Side-chain edits to a minibinder against an Xre/MbcA/ParS-like antitoxin protein

The surface covered by the binder consisted of the target's N-terminal tail, the helix that follows it, part of a later helix and a nearby loop. It combined small and branched hydrophobic side chains with arginine, lysine and glutamine. The target was an antitoxin Xre/MbcA/ParS-like toxin-binding domain-containing protein from Gammaproteobacteria, and the binder was a helical minibinder of 78 residues. All structures were predicted, and every verdict on binding was computed from them, not measured.

Target sequence: MAPENPSTVLAKATMRAAFALDINEMQLARILGVDEKCLGTEIDPASWLGQRAQKLIRIYQYLSARAGNDDAGVSQWMRTSNRRFGCSPRERLQKAEGLDEVMAYLESLL

Starting binder sequence: MRESVRRKLEEIKERFPVARELVEQILRGDRGEASAEALSQLLSLIIVYAFAYKDDPEVSRAVRVLQREALKVYERAR

Backbone model:
């Protein structure tokens, strides 16, 4: 097994979470609040970007747990309009404070 | 921390180079050399590793041990 530093691990996990959430790179950049060019092979976990990436991964983990590890159910939820947000969760995430709002909603269901 | 747990953590560090930083931070926290804030961030990072390596059963088992021990250290520090 090749050694990987935490920044590489976070970047890999972020891309895996985005794929499972049915988020493309342009949408991911909007959700994380950065230009698409800032999405590379390393994300510093301590950085502002890294903290937001970790929130997105946690959102995925909450959704996956509730869907019984069914990524099709996760992606369906992401695309389906939700009365709490007035739009789909995928769209809500791309707007101001979207990570915090979606995370707060999911935590309220626990 | 029990000595048997410390030995297990050292074994994980030697066997899984990807986990080295996580183990070192847990051990630092056990010695009282990490803030509660630093340990909270360590817990968040361990979650990232659990997800990143979910398809590698040996690494996943090691990361679960680290998650359990990091939580104990964090609870003592908060």
């Amino acid at each position: 097994m090749a050694p990987e530093n935490p920044s590489t691990v976070l970047a890999k996990a972020t891309m895996r979470a985005a794929f499972a959430l049915d988020i493309n790179e342009m949408q991911l950049a909007r959700i994380l609040g950065v230009d698409e060019k800032c999405l590379g092979t390393e994300i510093d976990p301590a950085s502002w970007l890294g903290q937001r990436a970790q929130k997105l991964i946690r959102i995925y983990q909450y959704l996956s747990a509730r869907a019984g590890n069914d990524d099709a159910g996760v992606s369906q939820w992401m695309r389906t309009s939700n009365r709490r947000f007035g739009c789909s969760p995928r769209e809500r995430l791309q707007k101001a404070e979207g990570l915090d709002e979606v995370m707060a909603y999911l935590e309220s269901l626990l | 921390m029990r000595e048997s747990v410390r030995r297990k953590l050292e074994e994980i560090k030697e066997r899984f180079p990807v986990a080295r930083e996580l183990v070192e931070q847990i051990l630092r926290g056990d010695r009282g050399e990490a803030s509660a804030e630093a340990l909270s961030q360590l817990l968040s990072l361990i979650i990232v590793y659990a997800f990143a390596y979910k398809d590698d059963p040996e690494v996943s088992r090691a990361v679960r041990v680290l998650q359990r021990e990091a939580l104990k250290v964090y609870e003592r520090a908060r």

The starting binder met the target mainly through its third helix, using Ser44, Leu45, Val48, Tyr49, Phe51, Ala52 and Tyr53. Each design carried one edit to the current lead, meaning the best-ranked binder up to that point, and was compared with that lead.

The first design had serine in place of Asp56, a binder loop residue with no consistent target contact. The edit was disfavored by the calculation, and the variant could not be placed reliably on the target. The contacts did not explain this, though the aspartate may have helped shape its own loop.

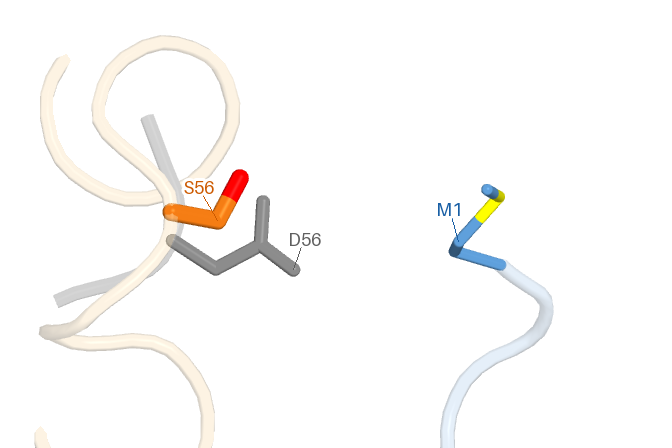
Serine in place of binder Asp56, shown with target Met1, with the old side chain gray, the new one orange and the target's residues blue. These views use one predicted model apiece and draw its polar contacts as dashes; the text follows the consensus of the predictions, so the two can differ.

Next came alanine in place of Tyr53, which hydrogen-bonded to the target's Glu4 and rested against its Val9. This was predicted to be harmful. No dependable binding arrangement emerged, but alanine lacks both the ring and the hydroxyl, so it probably gave up both interactions.

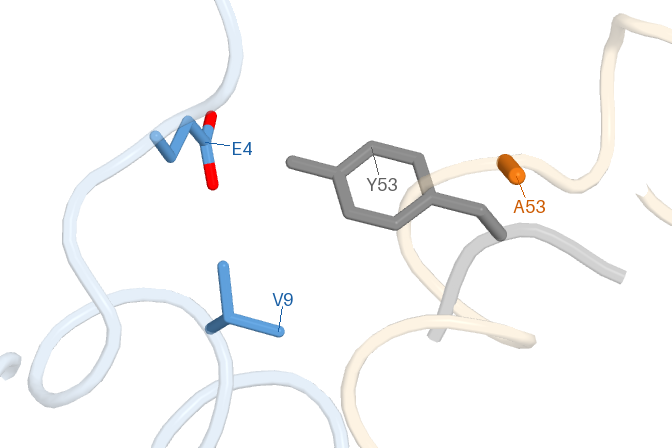
Alanine in place of binder Tyr53, with target Glu4 and Val9.

Binder Tyr49 lay against Pro6 and Val9 at the start of the target's first helix. With tryptophan in place of Tyr49, the design was disfavored, and its position on the target was uncertain. Aromatic rings often stack well on proline, but the larger indole may not have fitted here.

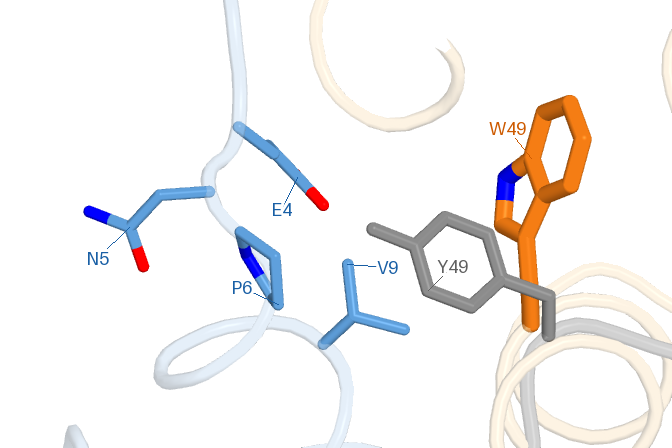
Tryptophan in place of binder Tyr49, with target Glu4, Asn5, Pro6 and Val9.

Another design put glutamate in place of Tyr49, the same ring that covered target Pro6 and Val9. The calculation strongly disfavored it and gave no trustworthy model of the complex. Losing the ring and bringing a charge to a nonpolar patch would plausibly cost more than enlarging the ring had.

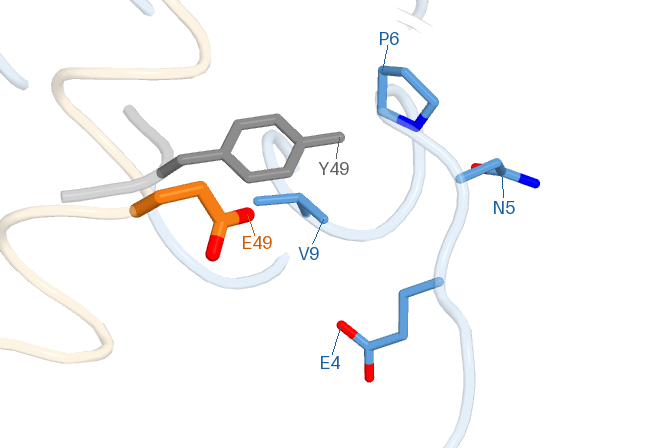
Glutamate in place of binder Tyr49, overlaid on the earlier design's pose, with target Glu4, Asn5, Pro6 and Val9.

In the middle of the interface, binder Val48 sat among the target's Val9, Leu10, Gln54 and Ile57. Tyrosine in place of Val48 was predicted to be harmful. Its new contacts could not be established, although a long aromatic side chain in a space occupied by valine would be expected to hold the helices apart.

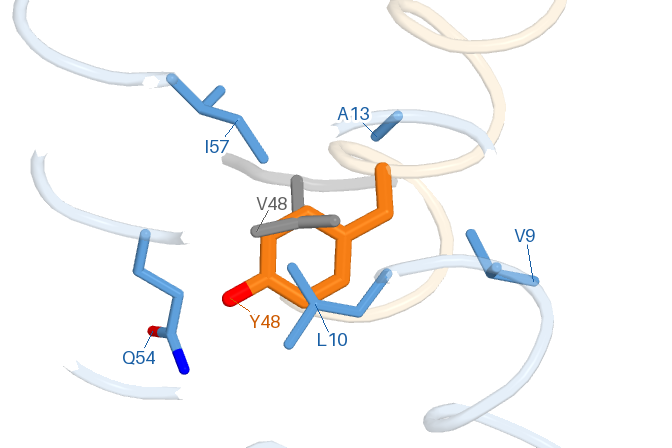
Tyrosine in place of binder Val48, with target Val9, Leu10, Ala13, Gln54 and Ile57.

Asparagine in place of Tyr53 again changed the residue that met target Glu4 and Val9. This design was disfavored, with no settled placement of the binder. Asparagine can form hydrogen bonds, but it probably lacked the reach and the nonpolar surface to stand in for tyrosine.

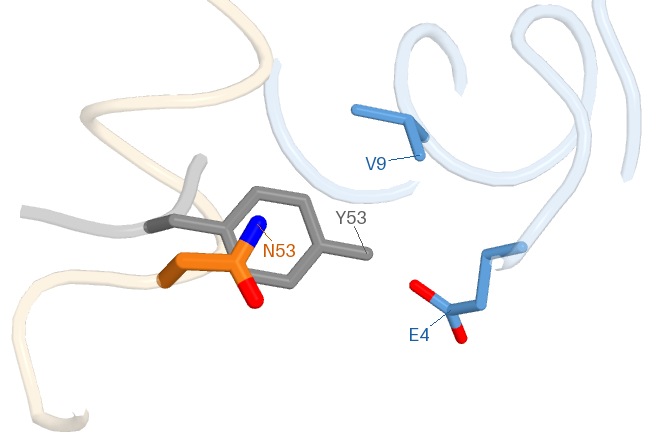
Asparagine in place of binder Tyr53, with target Glu4 and Val9.

Glycine in place of Val48 removed the side chain that touched target Val9, Leu10, Gln54 and Ile57. The predicted effect was harmful, and the geometry of the complex remained unclear. Glycine could have left a gap at the interface and also loosened the binder's helix.

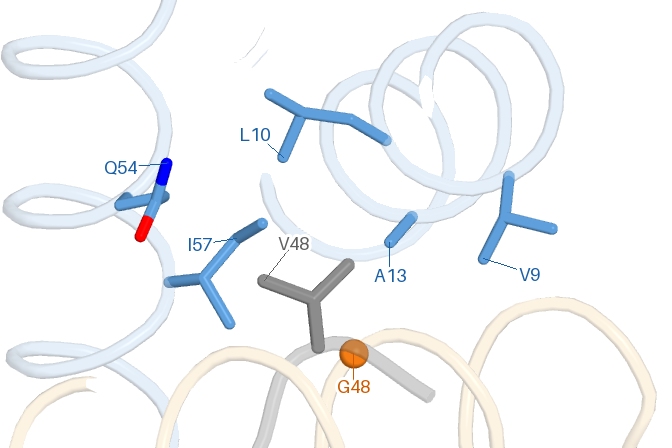
Glycine in place of binder Val48, with target Val9, Leu10, Ala13, Gln54 and Ile57.

Binder Phe51 spanned both target helices, touching Ala13, Arg16 and Ala17 on one and Ile57 and Tyr60 on the other. Methionine in place of Phe51 was predicted to be harmless, ranking about level with the current lead, and was not carried forward. It kept those partners and added a backbone hydrogen bond to target Arg16. The binder also shifted, bringing its Ile47 against target Gln61 and its Ala52 against target Lys12 and Ala13. Meanwhile its Leu45 left target Pro45, and its Val48 left target Gln54 and Ile57. A flexible hydrophobic chain apparently could replace the ring, with gains and losses roughly cancelling.

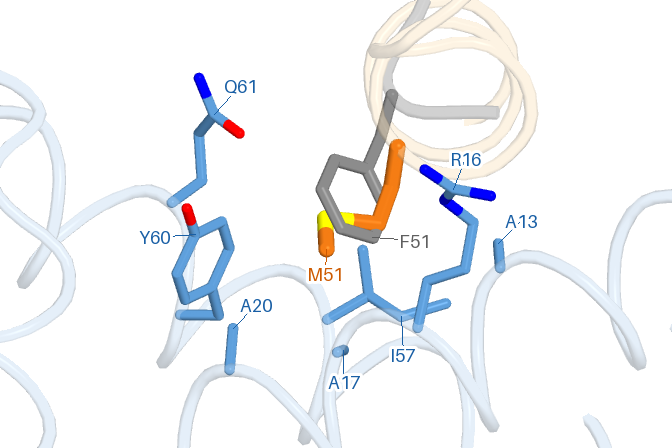
Methionine in place of binder Phe51, with target residues including Ala13, Arg16, Ala17, Ile57 and Tyr60.

The following design had threonine in place of Ile47, which only grazed the target's Arg58 and Gln61. It was disfavored by the calculation and yielded no reliable docking. Such light contacts offered little explanation, though threonine's weaker preference for helices may have contributed.

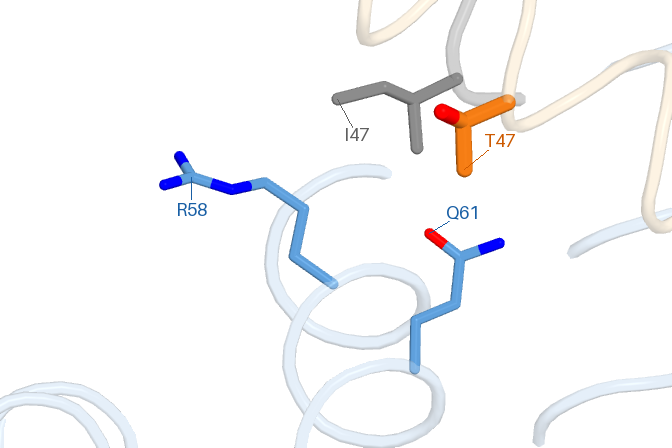
Threonine in place of binder Ile47, with target Arg58 and Gln61.

Phenylalanine in place of Val48 brought a purely nonpolar ring to the site formed by target Val9, Leu10, Gln54 and Ile57. The edit was predicted to be harmful, and the ring's position could not be trusted. Since tyrosine had fared similarly, bulk seemed a likelier problem than tyrosine's hydroxyl.

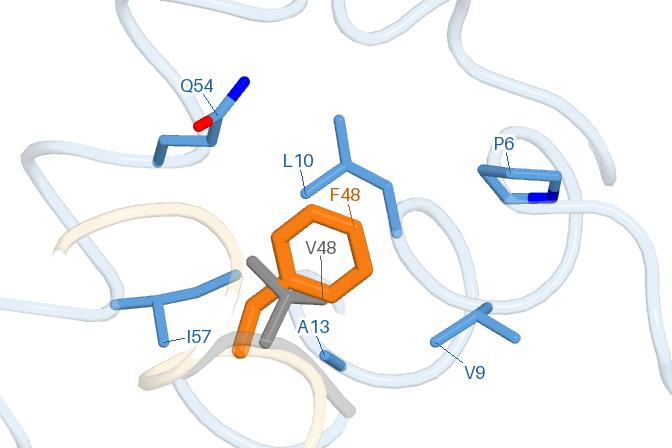
Phenylalanine in place of binder Val48, with target Pro6, Val9, Leu10, Ala13, Gln54 and Ile57.

Binder Ser44 formed hydrogen bonds with Gln54 and Arg58 on the target's later helix. The calculation disfavored methionine in place of Ser44 and left the binding mode unresolved. Methionine has no hydroxyl to make such bonds, and its length may have crowded the site.

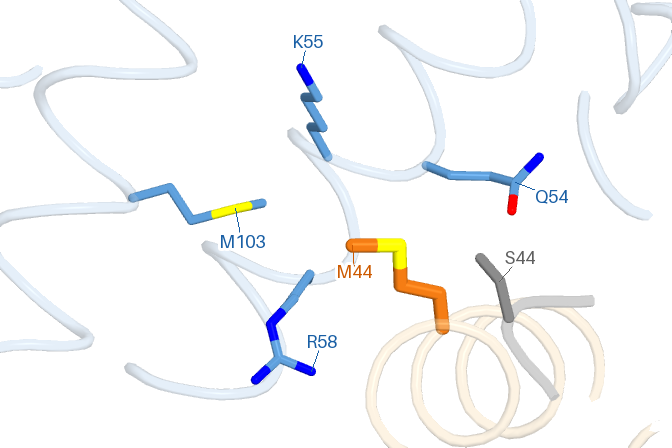
Methionine in place of binder Ser44, with target Gln54, Lys55, Arg58 and Met103.

Histidine in place of Val48 set a polar ring at the position facing target Val9, Leu10, Gln54 and Ile57. It was predicted to be very harmful. Without a credible complex to inspect, the likely reading was that histidine added the cost of burying polar nitrogens to that of excess size.

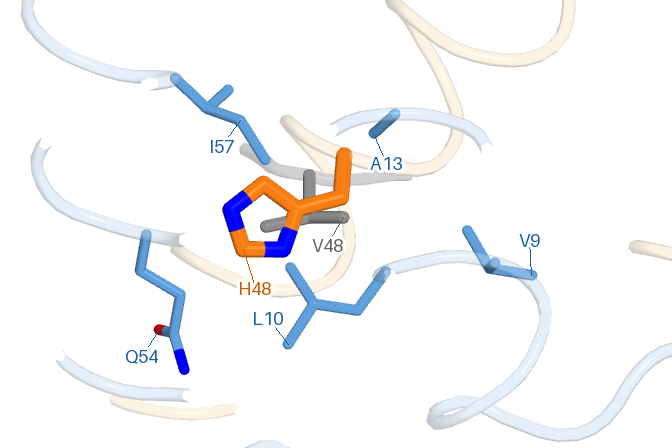
Histidine in place of binder Val48, with target Val9, Leu10, Ala13, Gln54 and Ile57.

Threonine in place of Ser44 added a methyl group to the residue that bonded with target Gln54 and Arg58. This edit was disfavored, and its contacts were too uncertain to read. A hydroxyl alone was apparently not enough. Taken with methionine, the result suggested that the site had little room beyond serine.

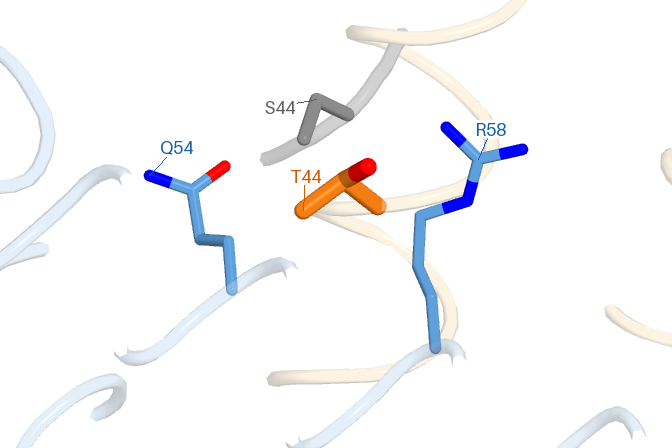
Threonine in place of binder Ser44, with target Gln54 and Arg58.

Asparagine in place of Ile47, also made on the starting binder, changed the residue that brushed target Arg58 and Gln61. The calculation strongly favored it, and this design became the current lead. The asparagine touched target Gln61 only lightly, so the contacts did not account for so large a gain. An amide may have suited this polar edge better than a hydrocarbon did. Polarity could not be the whole reason, given threonine's result, and it may have mattered that isoleucine and threonine both branch next to the backbone while asparagine does not.

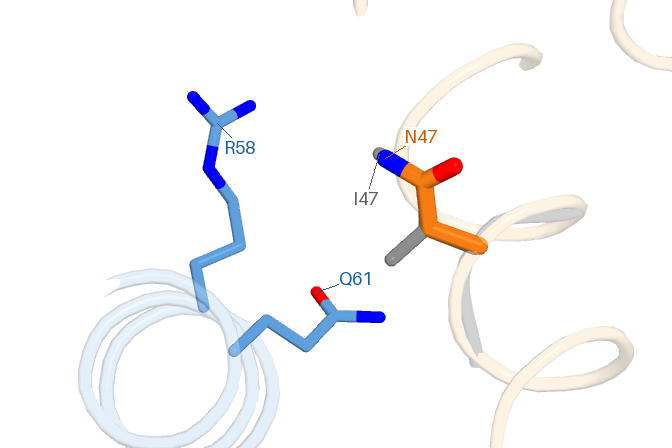
Asparagine in place of binder Ile47, with target Arg58 and Gln61.

With Asn47 retained, the next design had glutamate in place of Ala52, which had made a backbone hydrogen bond to target Arg16. The edit was predicted to be helpful and was carried into the current lead. Glu52 formed a salt bridge with the target's Arg16 and lay along its Val9, Lys12 and Ala13. The benefit probably came from pairing opposite charges while the glutamate's methylene groups covered surface beyond alanine's reach.

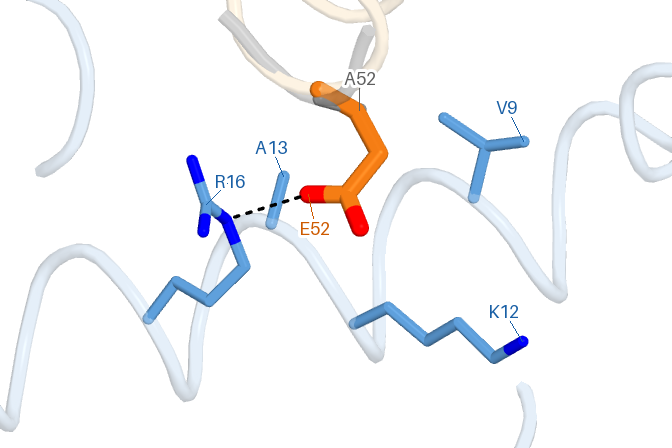
Glutamate in place of binder Ala52, with target Val9, Lys12, Ala13 and Arg16.

In the lead carrying Asn47 and Glu52, binder Val48 touched target Val9, Leu10 and Gln54. Leucine in place of Val48 was strongly disfavored by the calculation. It still reached target Val9 and Leu10 but no longer Gln54. Binder Val18 gained a contact with target Pro6, but binder Ser44 lost its hydrogen bond to target Gln54, and binder Phe16 and Leu45 parted from target Pro3 and Pro45, respectively. One extra carbon and a different branch point seemed enough to disturb the fit across the interface.

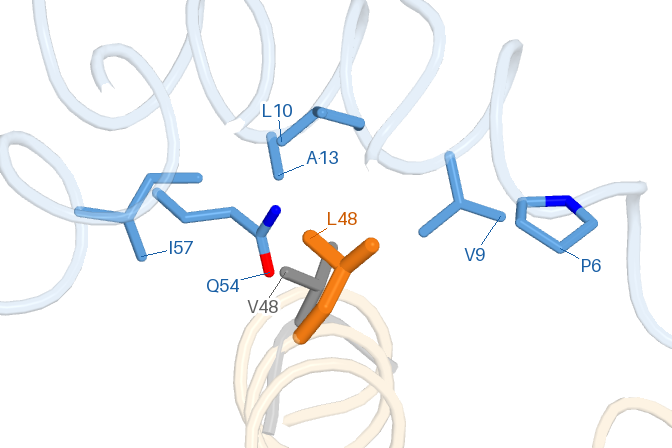
Leucine in place of binder Val48, with target Pro6, Val9, Leu10, Ala13, Gln54 and Ile57.

The best design overall had asparagine in place of Ile47 and glutamate in place of Ala52. It was strongly favored over the starting binder, and its interface was predicted with confidence.

Final binder sequence: MRESVRRKLEEIKERFPVARELVEQILRGDRGEASAEALSQLLSLINVYAFEYKDDPEVSRAVRVLQREALKVYERAR

In this model, binder Asn47 formed a hydrogen bond with target Gln61, and binder Ser44 kept its bond to target Gln54. The binder's Tyr49 and Tyr53 both bonded to the backbone of target Glu4, while its Phe16, Val18, Tyr53 and Val59 gathered around target Pro3. Binder Lys54 lay close to target Arg16, a possible repulsion that no edit tested.

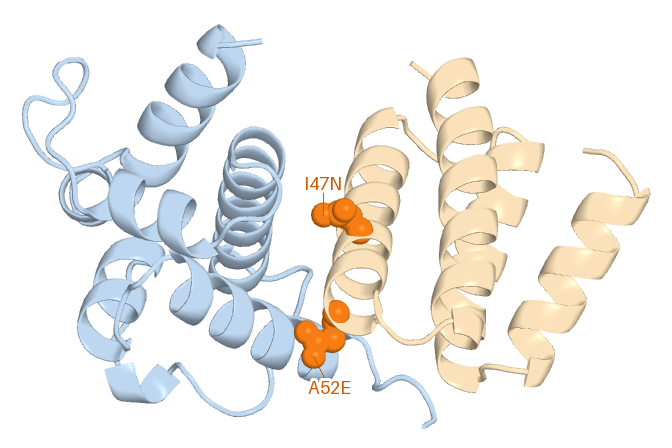
The whole final complex, with the target pale blue, the binder pale orange and the edited side chains Asn47 and Glu52 as orange spheres.

Overall, the predictions favored a binder helix with a closely fitted hydrophobic center and polar partners at its edges. At the center they preferred valine at binder position 48, against target Val9 and Leu10, and accepted either phenylalanine or methionine at 51. Toward the target's tail they favored tyrosines at 49 and 53, each offering a ring and a hydrogen bond. At the edges they favored a small serine at 44 for target Gln54, asparagine at 47 for target Gln61 and glutamate at 52 for target Arg16. The binder edits to avoid, by the same predictions, were glycine or larger residues at 48 (especially leucine and histidine), tryptophan and above all glutamate at 49, short side chains at 53, larger ones at 44, threonine at 47 and serine at 56.